# Redesigning a nanobody against an ankyrin repeat protein

The target was an ankyrin repeat domain-containing protein from Gammaproteobacteria.

Target sequence: MMNDEIEHNYQFERLLTAVLDEPEKVPAIVSEDRSILEERNCCDETALHWLAIENQLEGIALLRGLGAKISPWAIAHAIEAGSLDAVALMLELGGEPELEVCKKYLENRFWKLTKNQKRLVRSYFKQYGYEI

Starting nanobody, numbered sequentially along the chain: EVQLVESGGGLVQPGGSLRLSCAASGGTFSIHRMGWFRQAPGKEREFVAAILWRSGRTAYADSVKGRFTISADNSKNTAYLQMNSLKPEDTAVYYCAKLGADDSWDWGQGTLVTVSS

This is the structural model for those sequences.
């Protein structure tokens, strides 16, 4: 019997690898099976979520343009990681943040943000009608 | 299902070194938020080190800063904790863990490190 987690992780990695290495092939991959946009890795992350944490702006825009969802966790984890360009981009692209989680992560649990980085994040949220 | 397997623990004298490994089993591995924790006898599990795999950002507990180094090797689906200048206070079971999307940690089985004369 096939393990569904292994198959989902394989599909996640197939998409992510294409985004990073062969982005021109991504629209065809998605058109074959649109559900791949929401496949998750072993950490329960979609490809867009992974790209957000790693501040990979072109990949975020590509997948969003193809219909990928922007998880509220993606925004929060991008804050934690200091991937502030990805935070700004996801808000611009209509991502809806989980405000209480984002407020918590703004204080950084392990990877500390500077005062200037925190100010910038608050500015981004305010620009799109959110308060943190 | 992807599992984390720690190895490299053992008995070492004070001042010695050990390198712990955390291998993902069961498939291709995409760690980017992982860490090491430890639990000494009778104590709560405590944070040791964390890494963002691709960006390379690291964080360390104050008690190990300057002595321990966390790293990762994509080609081997393995993360490492290099532990130098070991002290008896470092004696503990060391766990590697990955941070899930819902902010939960997913733990390995642990590897025992004993620092003793």
């Amino acid at each position: 019997m096939m393990n569904d987690e292994i198959e989902h992780n394989y599909q996640f990695e197939r998409l992510l690898t294409a985004v990073l290495d062969e982005p021109e092939k991504v629209p065809a991959i998605v058109s074959e099976d649109r559900s791949i946009l929401e496949e998750r890795n072993c950490c329960d992350e979609t490809a867009l979520h992974w790209l957000a944490i790693e501040n990979q702006l072109e990949g975020i825009a590509l997948l969003r343009g193809l219909g990928a969802k922007i998880s509220p966790w993606a925004i929060a984890h991008a804050i934690e990681a200091g991937s502030l360009d990805a935070v700004a981009l996801m808000l611009e692209l209509g991502g809806e943040p989980e405000l209480e989680v984002c407020k918590k992560y703004l204080e950084n649990r392990f990877w500390k943000l500077t005062k200037n980085q925190k100010r910038l994040v608050r500015s981004y949220f305010k620009q799109y009608g959110y308060e943190i | 299902e992807v599992q984390l397997v720690e190895s490299g623990g053992g008995l070492v004298q004070p001042g010695g070194s050990l390198r712990l490994s955390c291998a993902a089993s069961g498939g291709t591995f995409s760690i980017h938020r992982m860490g090491w924790f430890r639990q000494a006898p009778g104590k709560e599990r405590e944070f040791v080190a964390a890494i963002l795999w691709r960006s390379g950002r690291t964080a360390y507990a104050d008690s190990v800063k300057g002595r321990f180094t966390i790293s990762a090797d994509n080609s081997k689906n393995t993360a490492y904790l290099q532990m130098n200048s070991l002290k008896p206070e470092d004696t503990a079971v060391y766990y590697c863990a990955k941070l899930g999307a819902d902010d939960s940690w997913d733990w390995g089985q642990g590897t025992l490190v004993t620092v003793s004369s």

Every structure and binding outcome described here came from computational prediction rather than measurement.

Step 1. The first change was p.Trp105Met, in the binder's CDR3, where the tryptophan rested against the target's Phe110. All told, the variant was predicted to bind more strongly than the starting design, and it became the reference. Methionine kept that contact, and the binder's Leu99 now reached Phe110 too, although its Arg33 lost a salt bridge to target Glu45. A slimmer, flexible side chain may have let the loop settle around the aromatic ring.

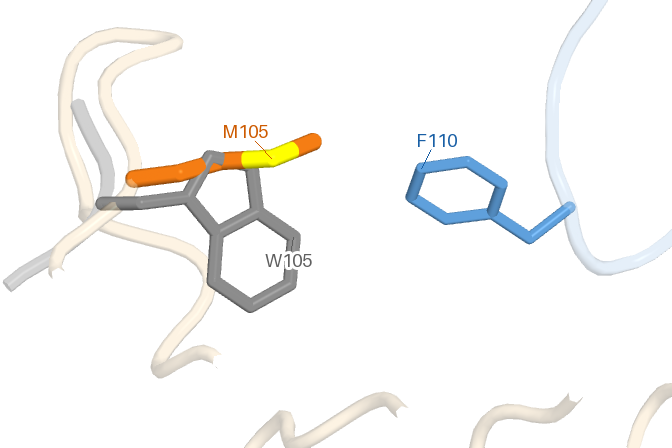
The p.Trp105Met change beside target Phe110, with the old side chain in gray, the new one in orange and target residues in blue. Each close-up shows one of several predicted models, with close polar atoms joined by dashes; the text follows the consensus of the predictions, so the two can differ.

Step 2. Also in CDR3, p.Leu99Lys replaced a leucine that lay against target Phe110 and Trp111. Predicted affinity was compromised, and the change was dropped. Lysine left both rings for a salt bridge with target Glu80 and a hydrogen bond to Tyr105, while the binder's Asp103 lost its salt bridge to target Arg109. The new bonds may not have repaid the cost of bringing a charge into this partly aromatic area.

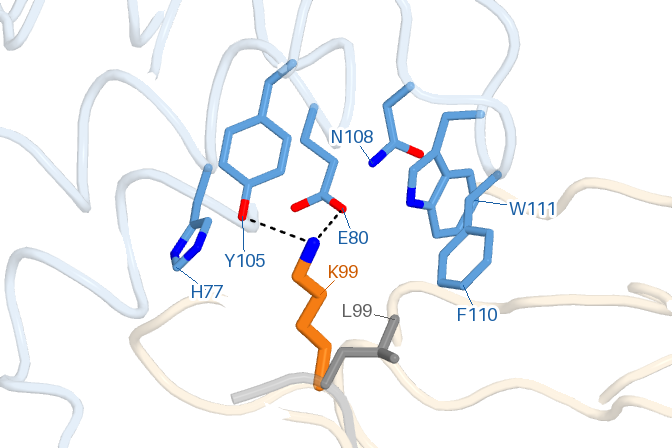
The p.Leu99Lys change among target Glu80, Tyr105, Phe110 and Trp111.

Step 3. Next came p.His32Pro/p.Arg54Ser. In CDR1, His32 hydrogen-bonded to target Glu45 and Glu54 and touched Trp50 and Ile53; in CDR2, Arg54 leaned on target Trp50 and Glu54. The modelled binder engaged the target less tightly than the reference did, so the pair was set aside. Proline touched target Cys43, Glu45 and Trp50 without hydrogen bonding, and serine kept arginine's partners with a much shorter side chain. Either loss could have been responsible.

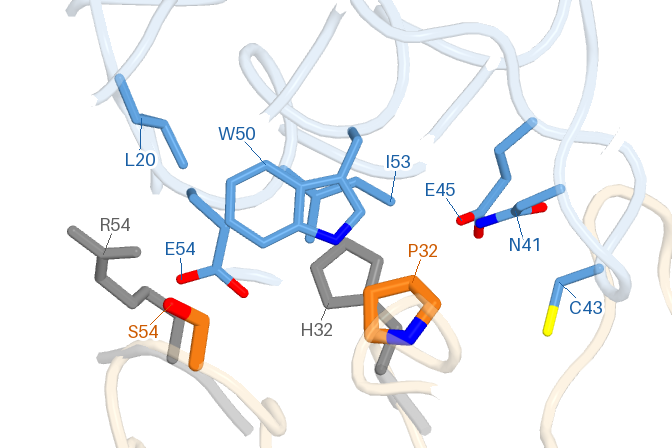
The p.His32Pro/p.Arg54Ser changes with target Cys43, Glu45, Trp50, Ile53 and Glu54.

Step 4. The CDR2 change p.Ser55Asp altered a serine whose backbone hydrogen-bonded to target Glu54. The computed binding call was weaker than the reference, and serine stayed. Aspartate lost the bond and only grazed Glu54, plausibly because the two negative charges repelled each other.

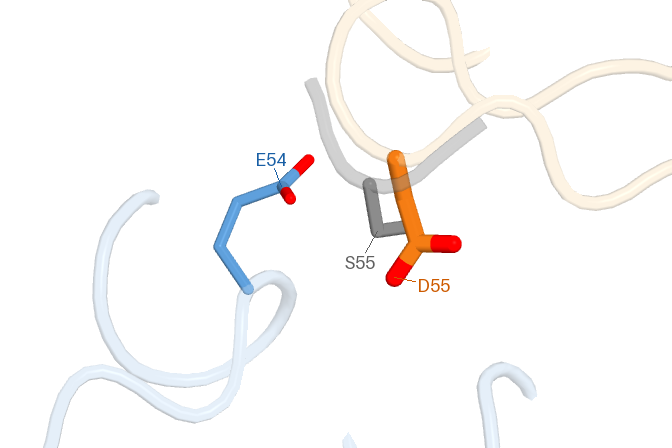
The p.Ser55Asp change next to target Glu54.

Step 5. This step combined p.His32Pro/p.Gly100Arg. His32 still held target Glu45, Trp50, Ile53 and Glu54, whereas Gly100 in CDR3 just brushed target His77. With these changes, affinity was predicted to rise, and the variant became the reference. Proline sat against target Glu45, Trp50 and Ile53, while arginine hydrogen-bonded to the backbone of target Cys42 and touched Cys43. The binder's Arg33 also regained its Glu45 salt bridge. A stiffer CDR1 and a new CDR3 anchor could both have helped; neither was tried alone.

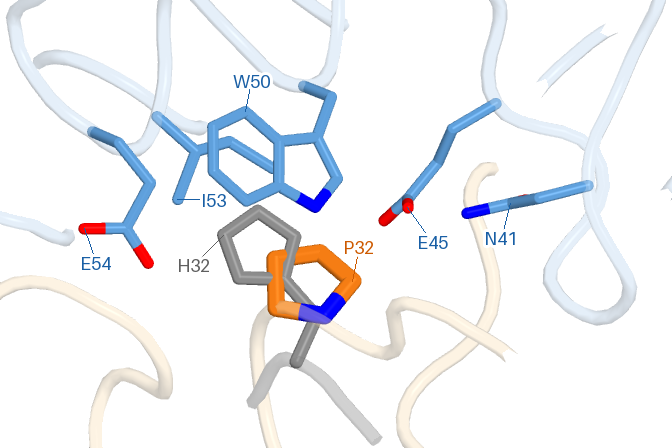
The p.His32Pro change with target Glu45, Trp50, Ile53 and Glu54.

Step 6. Two CDR2 arginines were replaced in p.Arg54Gly/p.Arg57Thr. Arg54 lay along target Leu20, Trp50 and Glu54; Arg57 rested on target Trp111 and hydrogen-bonded to the backbones of Ala81 and Lys112. Carrying the pair, the design was predicted to be a weaker binder than the reference, and it went no further. Only the main-chain hydrogen bonds survived, from Gly54 to target Glu54 and from Thr57 to target Trp111. Stripping away so much side-chain contact was the likely cost.

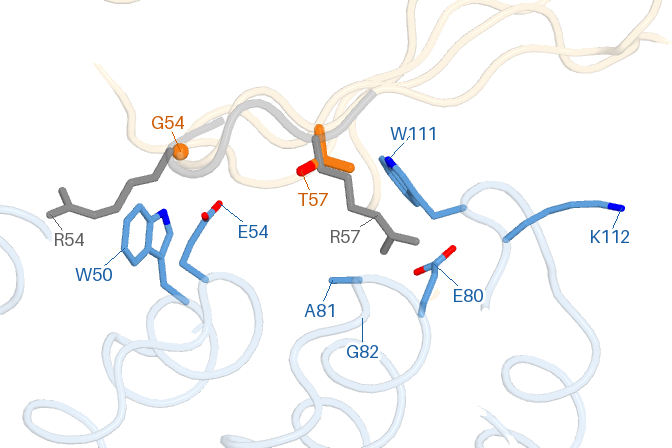
The p.Arg54Gly/p.Arg57Thr changes with target Trp50, Glu54, Ala81, Trp111 and Lys112.

Step 7. The single change p.Arg57Ser again removed the arginine that reached target Ala81, Trp111 and Lys112. All told, predicted binding was about the same, and the reference stood. Serine made just a hydrogen bond to Trp111. The long side chain therefore seemed dispensable, which cast suspicion on the loss of the binder's Arg54 in step 6, although threonine need not behave like serine.

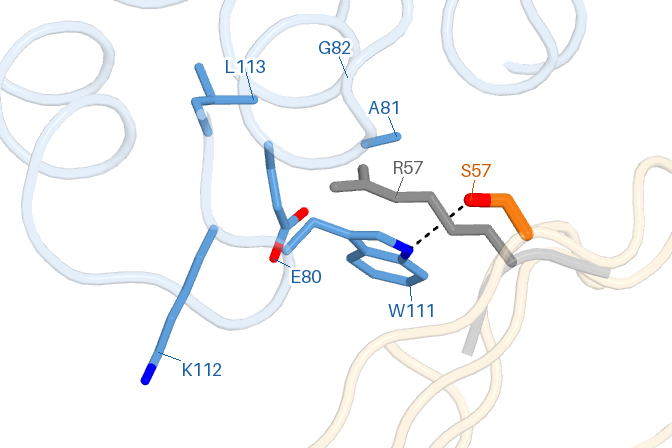
The p.Arg57Ser change near target Ala81, Trp111 and Lys112.

Step 8. In CDR3, p.Asp103Glu lengthened an aspartate that touched target Trp73, hydrogen-bonded to His77 and Tyr105, and formed a salt bridge with Arg109. Modelled affinity was compromised, so aspartate was retained. Glutamate stayed against target Trp73 and Tyr105 and paired with Lys104 instead of Arg109, but made neither hydrogen bond. One extra methylene probably pushed the carboxylate out of position.

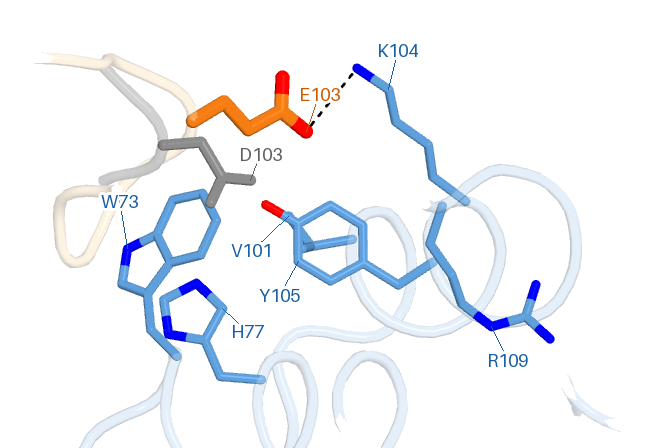
The p.Asp103Glu change among target Trp73, His77, Lys104, Tyr105 and Arg109.

Step 9. The pair p.Pro32Tyr/p.Leu52Arg replaced the proline beside target Glu45, Trp50 and Ile53, and a CDR2 leucine nestled against target Ala81 and Trp111. The binder bearing it was predicted to engage the target far less tightly than the reference, and it was discarded. Tyrosine lay against target Cys42 and Cys43, which the binder's Ile31 no longer touched. Arginine abandoned Ala81 and Trp111 for target Ile53 and a salt bridge with Glu54. The larger side chains apparently failed to fit the old sites and shifted the pose.

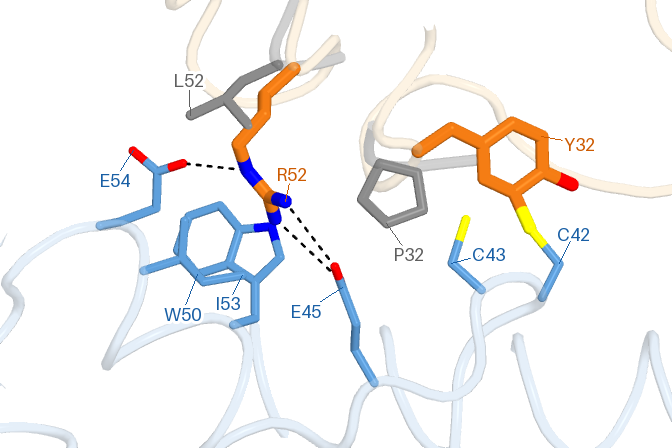
The p.Pro32Tyr/p.Leu52Arg changes with target Cys42, Cys43, Trp50, Ile53 and Glu54, the old binder laid onto the new pose.

Step 10. In p.Ser30Thr/p.Arg57Glu, the CDR1 serine had hydrogen-bonded to target Glu13 and Asn41 and touched Trp50, while the arginine had contacted target Ala81, Trp111 and Lys112. The predicted call was weakened binding, and the reference was unchanged. Threonine bonded to Glu13 and Trp50 but lost Asn41; glutamate kept only a main-chain bond to Trp111. Threonine's extra methyl group or the reversed charge at position 57 could have been to blame.

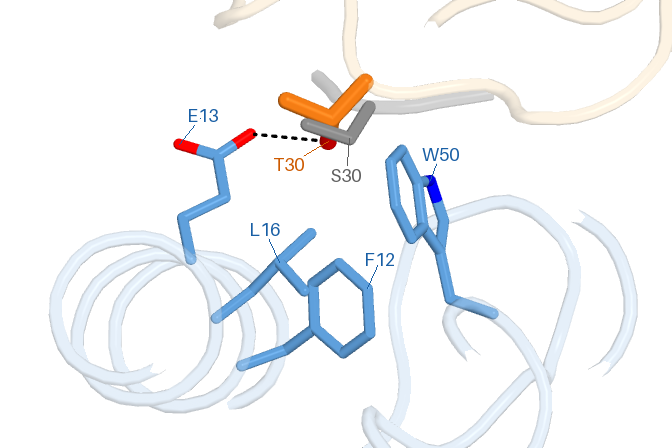
The p.Ser30Thr change with target Phe12, Glu13, Leu16 and Trp50.

Step 11. The change p.Leu52Met revisited the leucine against target Ala81 and Trp111. With methionine there, affinity was expected to fall, and leucine stayed. Both contacts persisted, so they did not explain the result. Elsewhere, the binder's Ile31 lost target Cys42 and its Ala59 lost target Phe110, hinting that the unbranched side chain seated the binder less well.

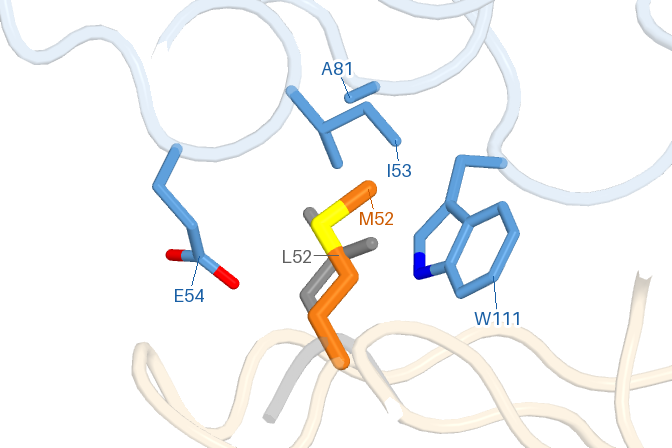
The p.Leu52Met change with target Ile53, Glu54, Ala81 and Trp111.

Step 12. Both changes in p.Ser30Thr/p.Arg33Lys fell in CDR1. Ser30 contacted target Glu13, Asn41 and Trp50; Arg33 formed salt bridges with target Glu45 and Glu80 and touched Ile53, His77 and Trp111. Carrying these changes, the design was computed to be a weaker binder than the reference, and it was not kept. Threonine retained only Asn41, and lysine only Glu80 and Trp111. Lysine probably could not match the span of arginine's broad guanidinium group, though threonine was also a suspect, as in step 10.

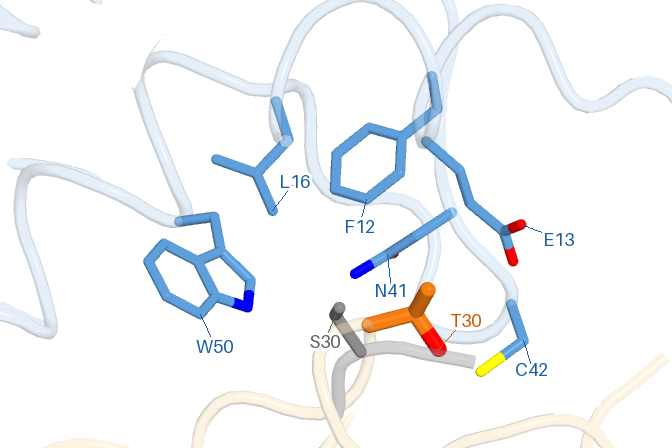
The p.Ser30Thr change with target Glu13, Asn41, Cys42 and Trp50.

Step 13. Next was p.Trp53Met/p.Leu99Gly. The CDR2 tryptophan only skimmed target Glu54, and the CDR3 leucine touched target Phe110. All told, the variant was predicted to bind more strongly, and it became the reference. Methionine's backbone hydrogen-bonded to Glu54, while glycine gave up Phe110 and made almost no contact. The binder's Asp62 gained a salt bridge with target Lys112, and its Asp102 reached target Trp73; its Arg33 lost Glu45 and Trp111 but moved away from the target's like-charged Arg109. Shedding bulk may have let the loops resettle, though neither change could be credited alone.

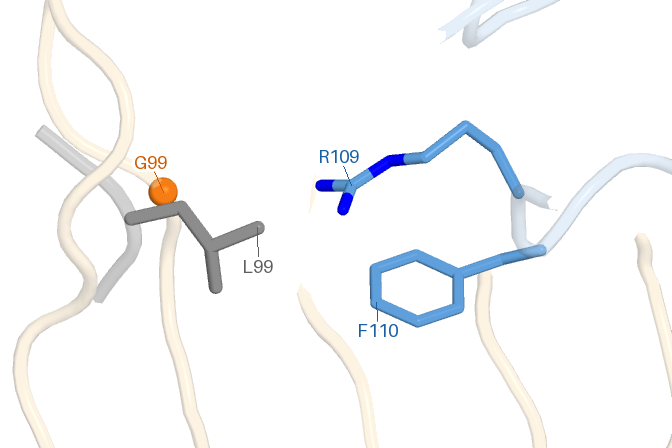
The p.Leu99Gly change near target Arg109 and Phe110.

Step 14. The pair p.Phe29Val/p.Leu52Ile changed a CDR1 phenylalanine touching target Cys42 and the leucine against target Ala81 and Trp111. Predicted affinity was essentially unaltered, and the reference remained. Valine made only glancing contacts, while isoleucine kept both partners and added target Glu54. A branched hydrophobic residue seemed to suit position 52, and the ring at 29 seemed to add little, unless the two effects cancelled.

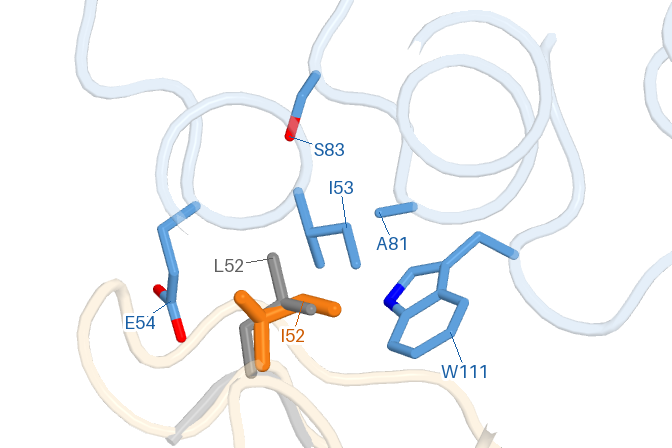
The p.Leu52Ile change with target Ile53, Glu54, Ala81 and Trp111.

Step 15. In CDR2, p.Arg54Val/p.Ser55Tyr replaced the arginine along target Leu20, Trp50 and Glu54, and a serine that bonded to Glu54 through both backbone and side chain. The modelled binder engaged the target far less tightly than the reference did, and both changes were dropped. Valine touched only Trp50. Tyrosine kept the backbone bond and lay against target Glu54 and Asn55, but lost the side-chain bond. A loosened grip around Glu54 was the likely cause.

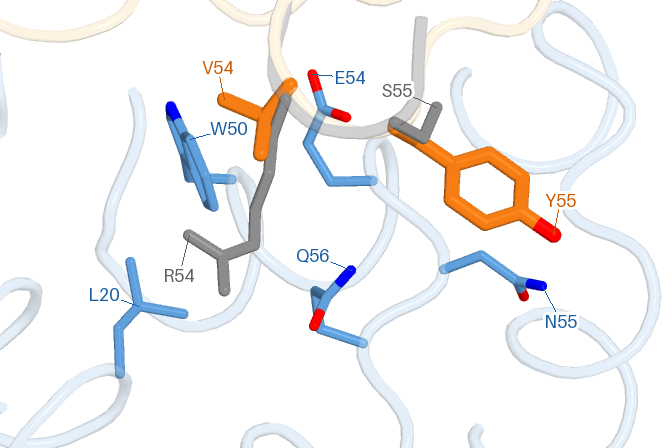
The p.Arg54Val/p.Ser55Tyr changes with target Leu20, Trp50, Glu54 and Asn55.

Step 16. The CDR1 change p.Thr28Asn affected a threonine in only faint contact with target Asn9 and Glu13. The computed binding call was about level with the reference, so threonine stayed. Asparagine made a main-chain hydrogen bond to Asn9, which probably counted for little at the exposed rim of the interface.

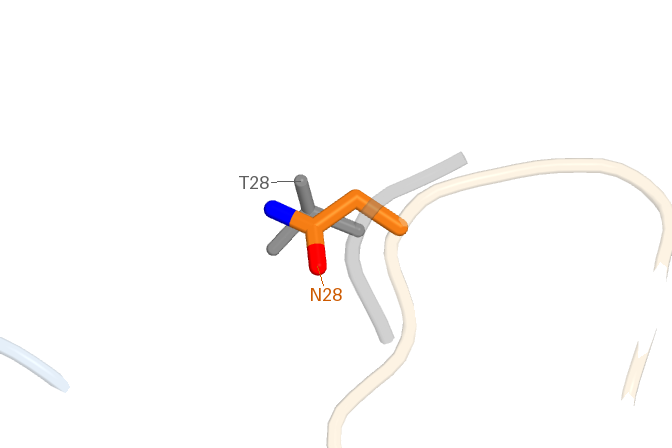
The p.Thr28Asn change, with no target residue close enough to be drawn.

Step 17. The pair p.Thr28Ile/p.Arg100Ser changed that same threonine near target Asn9 and Glu13, along with the CDR3 arginine bonded to the backbone of target Cys42. With both in place, affinity was predicted to fall, and the pair was rejected. Isoleucine made the same main-chain bond to Asn9 as asparagine had, while serine was too short to hold Cys42. Given step 16, the lost arginine was the likelier cause.

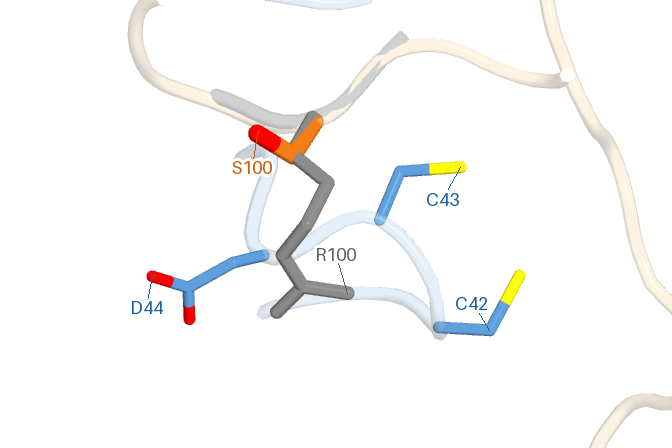
The p.Arg100Ser change beside target Cys42, Cys43 and Asp44.

The best design was the reference from step 13, carrying p.His32Pro/p.Trp53Met/p.Leu99Gly/p.Gly100Arg/p.Trp105Met. It was predicted to bind far better than the start, with a confidently modelled interface.

Final sequence: EVQLVESGGGLVQPGGSLRLSCAASGGTFSIPRMGWFRQAPGKEREFVAAILMRSGRTAYADSVKGRFTISADNSKNTAYLQMNSLKPEDTAVYYCAKGRADDSMDWGQGTLVTVSS

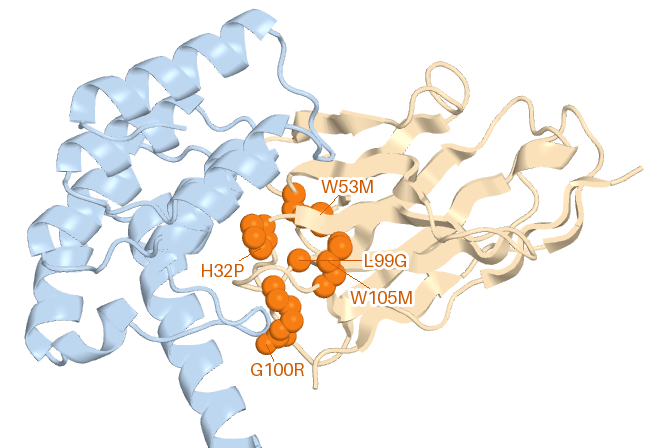
The final complex, with the target in pale blue, the binder in pale orange and the side chains that differ from the start as orange spheres.

So what did this target want from a binder? Around its Trp50, Ile53 and Glu54, the predictions favored a compact proline at binder position 32, a long arginine at 54 and a small serine at 55. Every variant that shortened the binder's Arg54 fared worse, though each carried a second change. Nearby, the models preferred serine at 30 for hydrogen bonding to target Glu13, and arginine at 33 for reaching target His77 and Glu80.

The target's Cys42 and Cys43 offered backbone hydrogen bonds, taken up by the binder's Arg100 and Ala101. Its Trp73 and Tyr105 suited a short acidic residue, aspartate at binder position 103. The patch at target Ala81 and Trp111 favored leucine or isoleucine at 52, while the binder's framework Phe37 and Phe47 covered target Phe110. Smaller side chains at binder positions 53, 99 and 105 accompanied predicted gains, and positions 28 and 57 each tolerated a small polar replacement.

The predictions argued against aspartate at 55, lysine at 99, glutamate at 103 and methionine at 52. With less certainty, because they came in pairs, they also disfavored tyrosine at 32 or 55, arginine at 52, threonine at 30, lysine at 33 and serine at 100. A new salt bridge was no guarantee of better predicted binding, particularly when it displaced a snug hydrophobic contact or a well-placed hydrogen bond.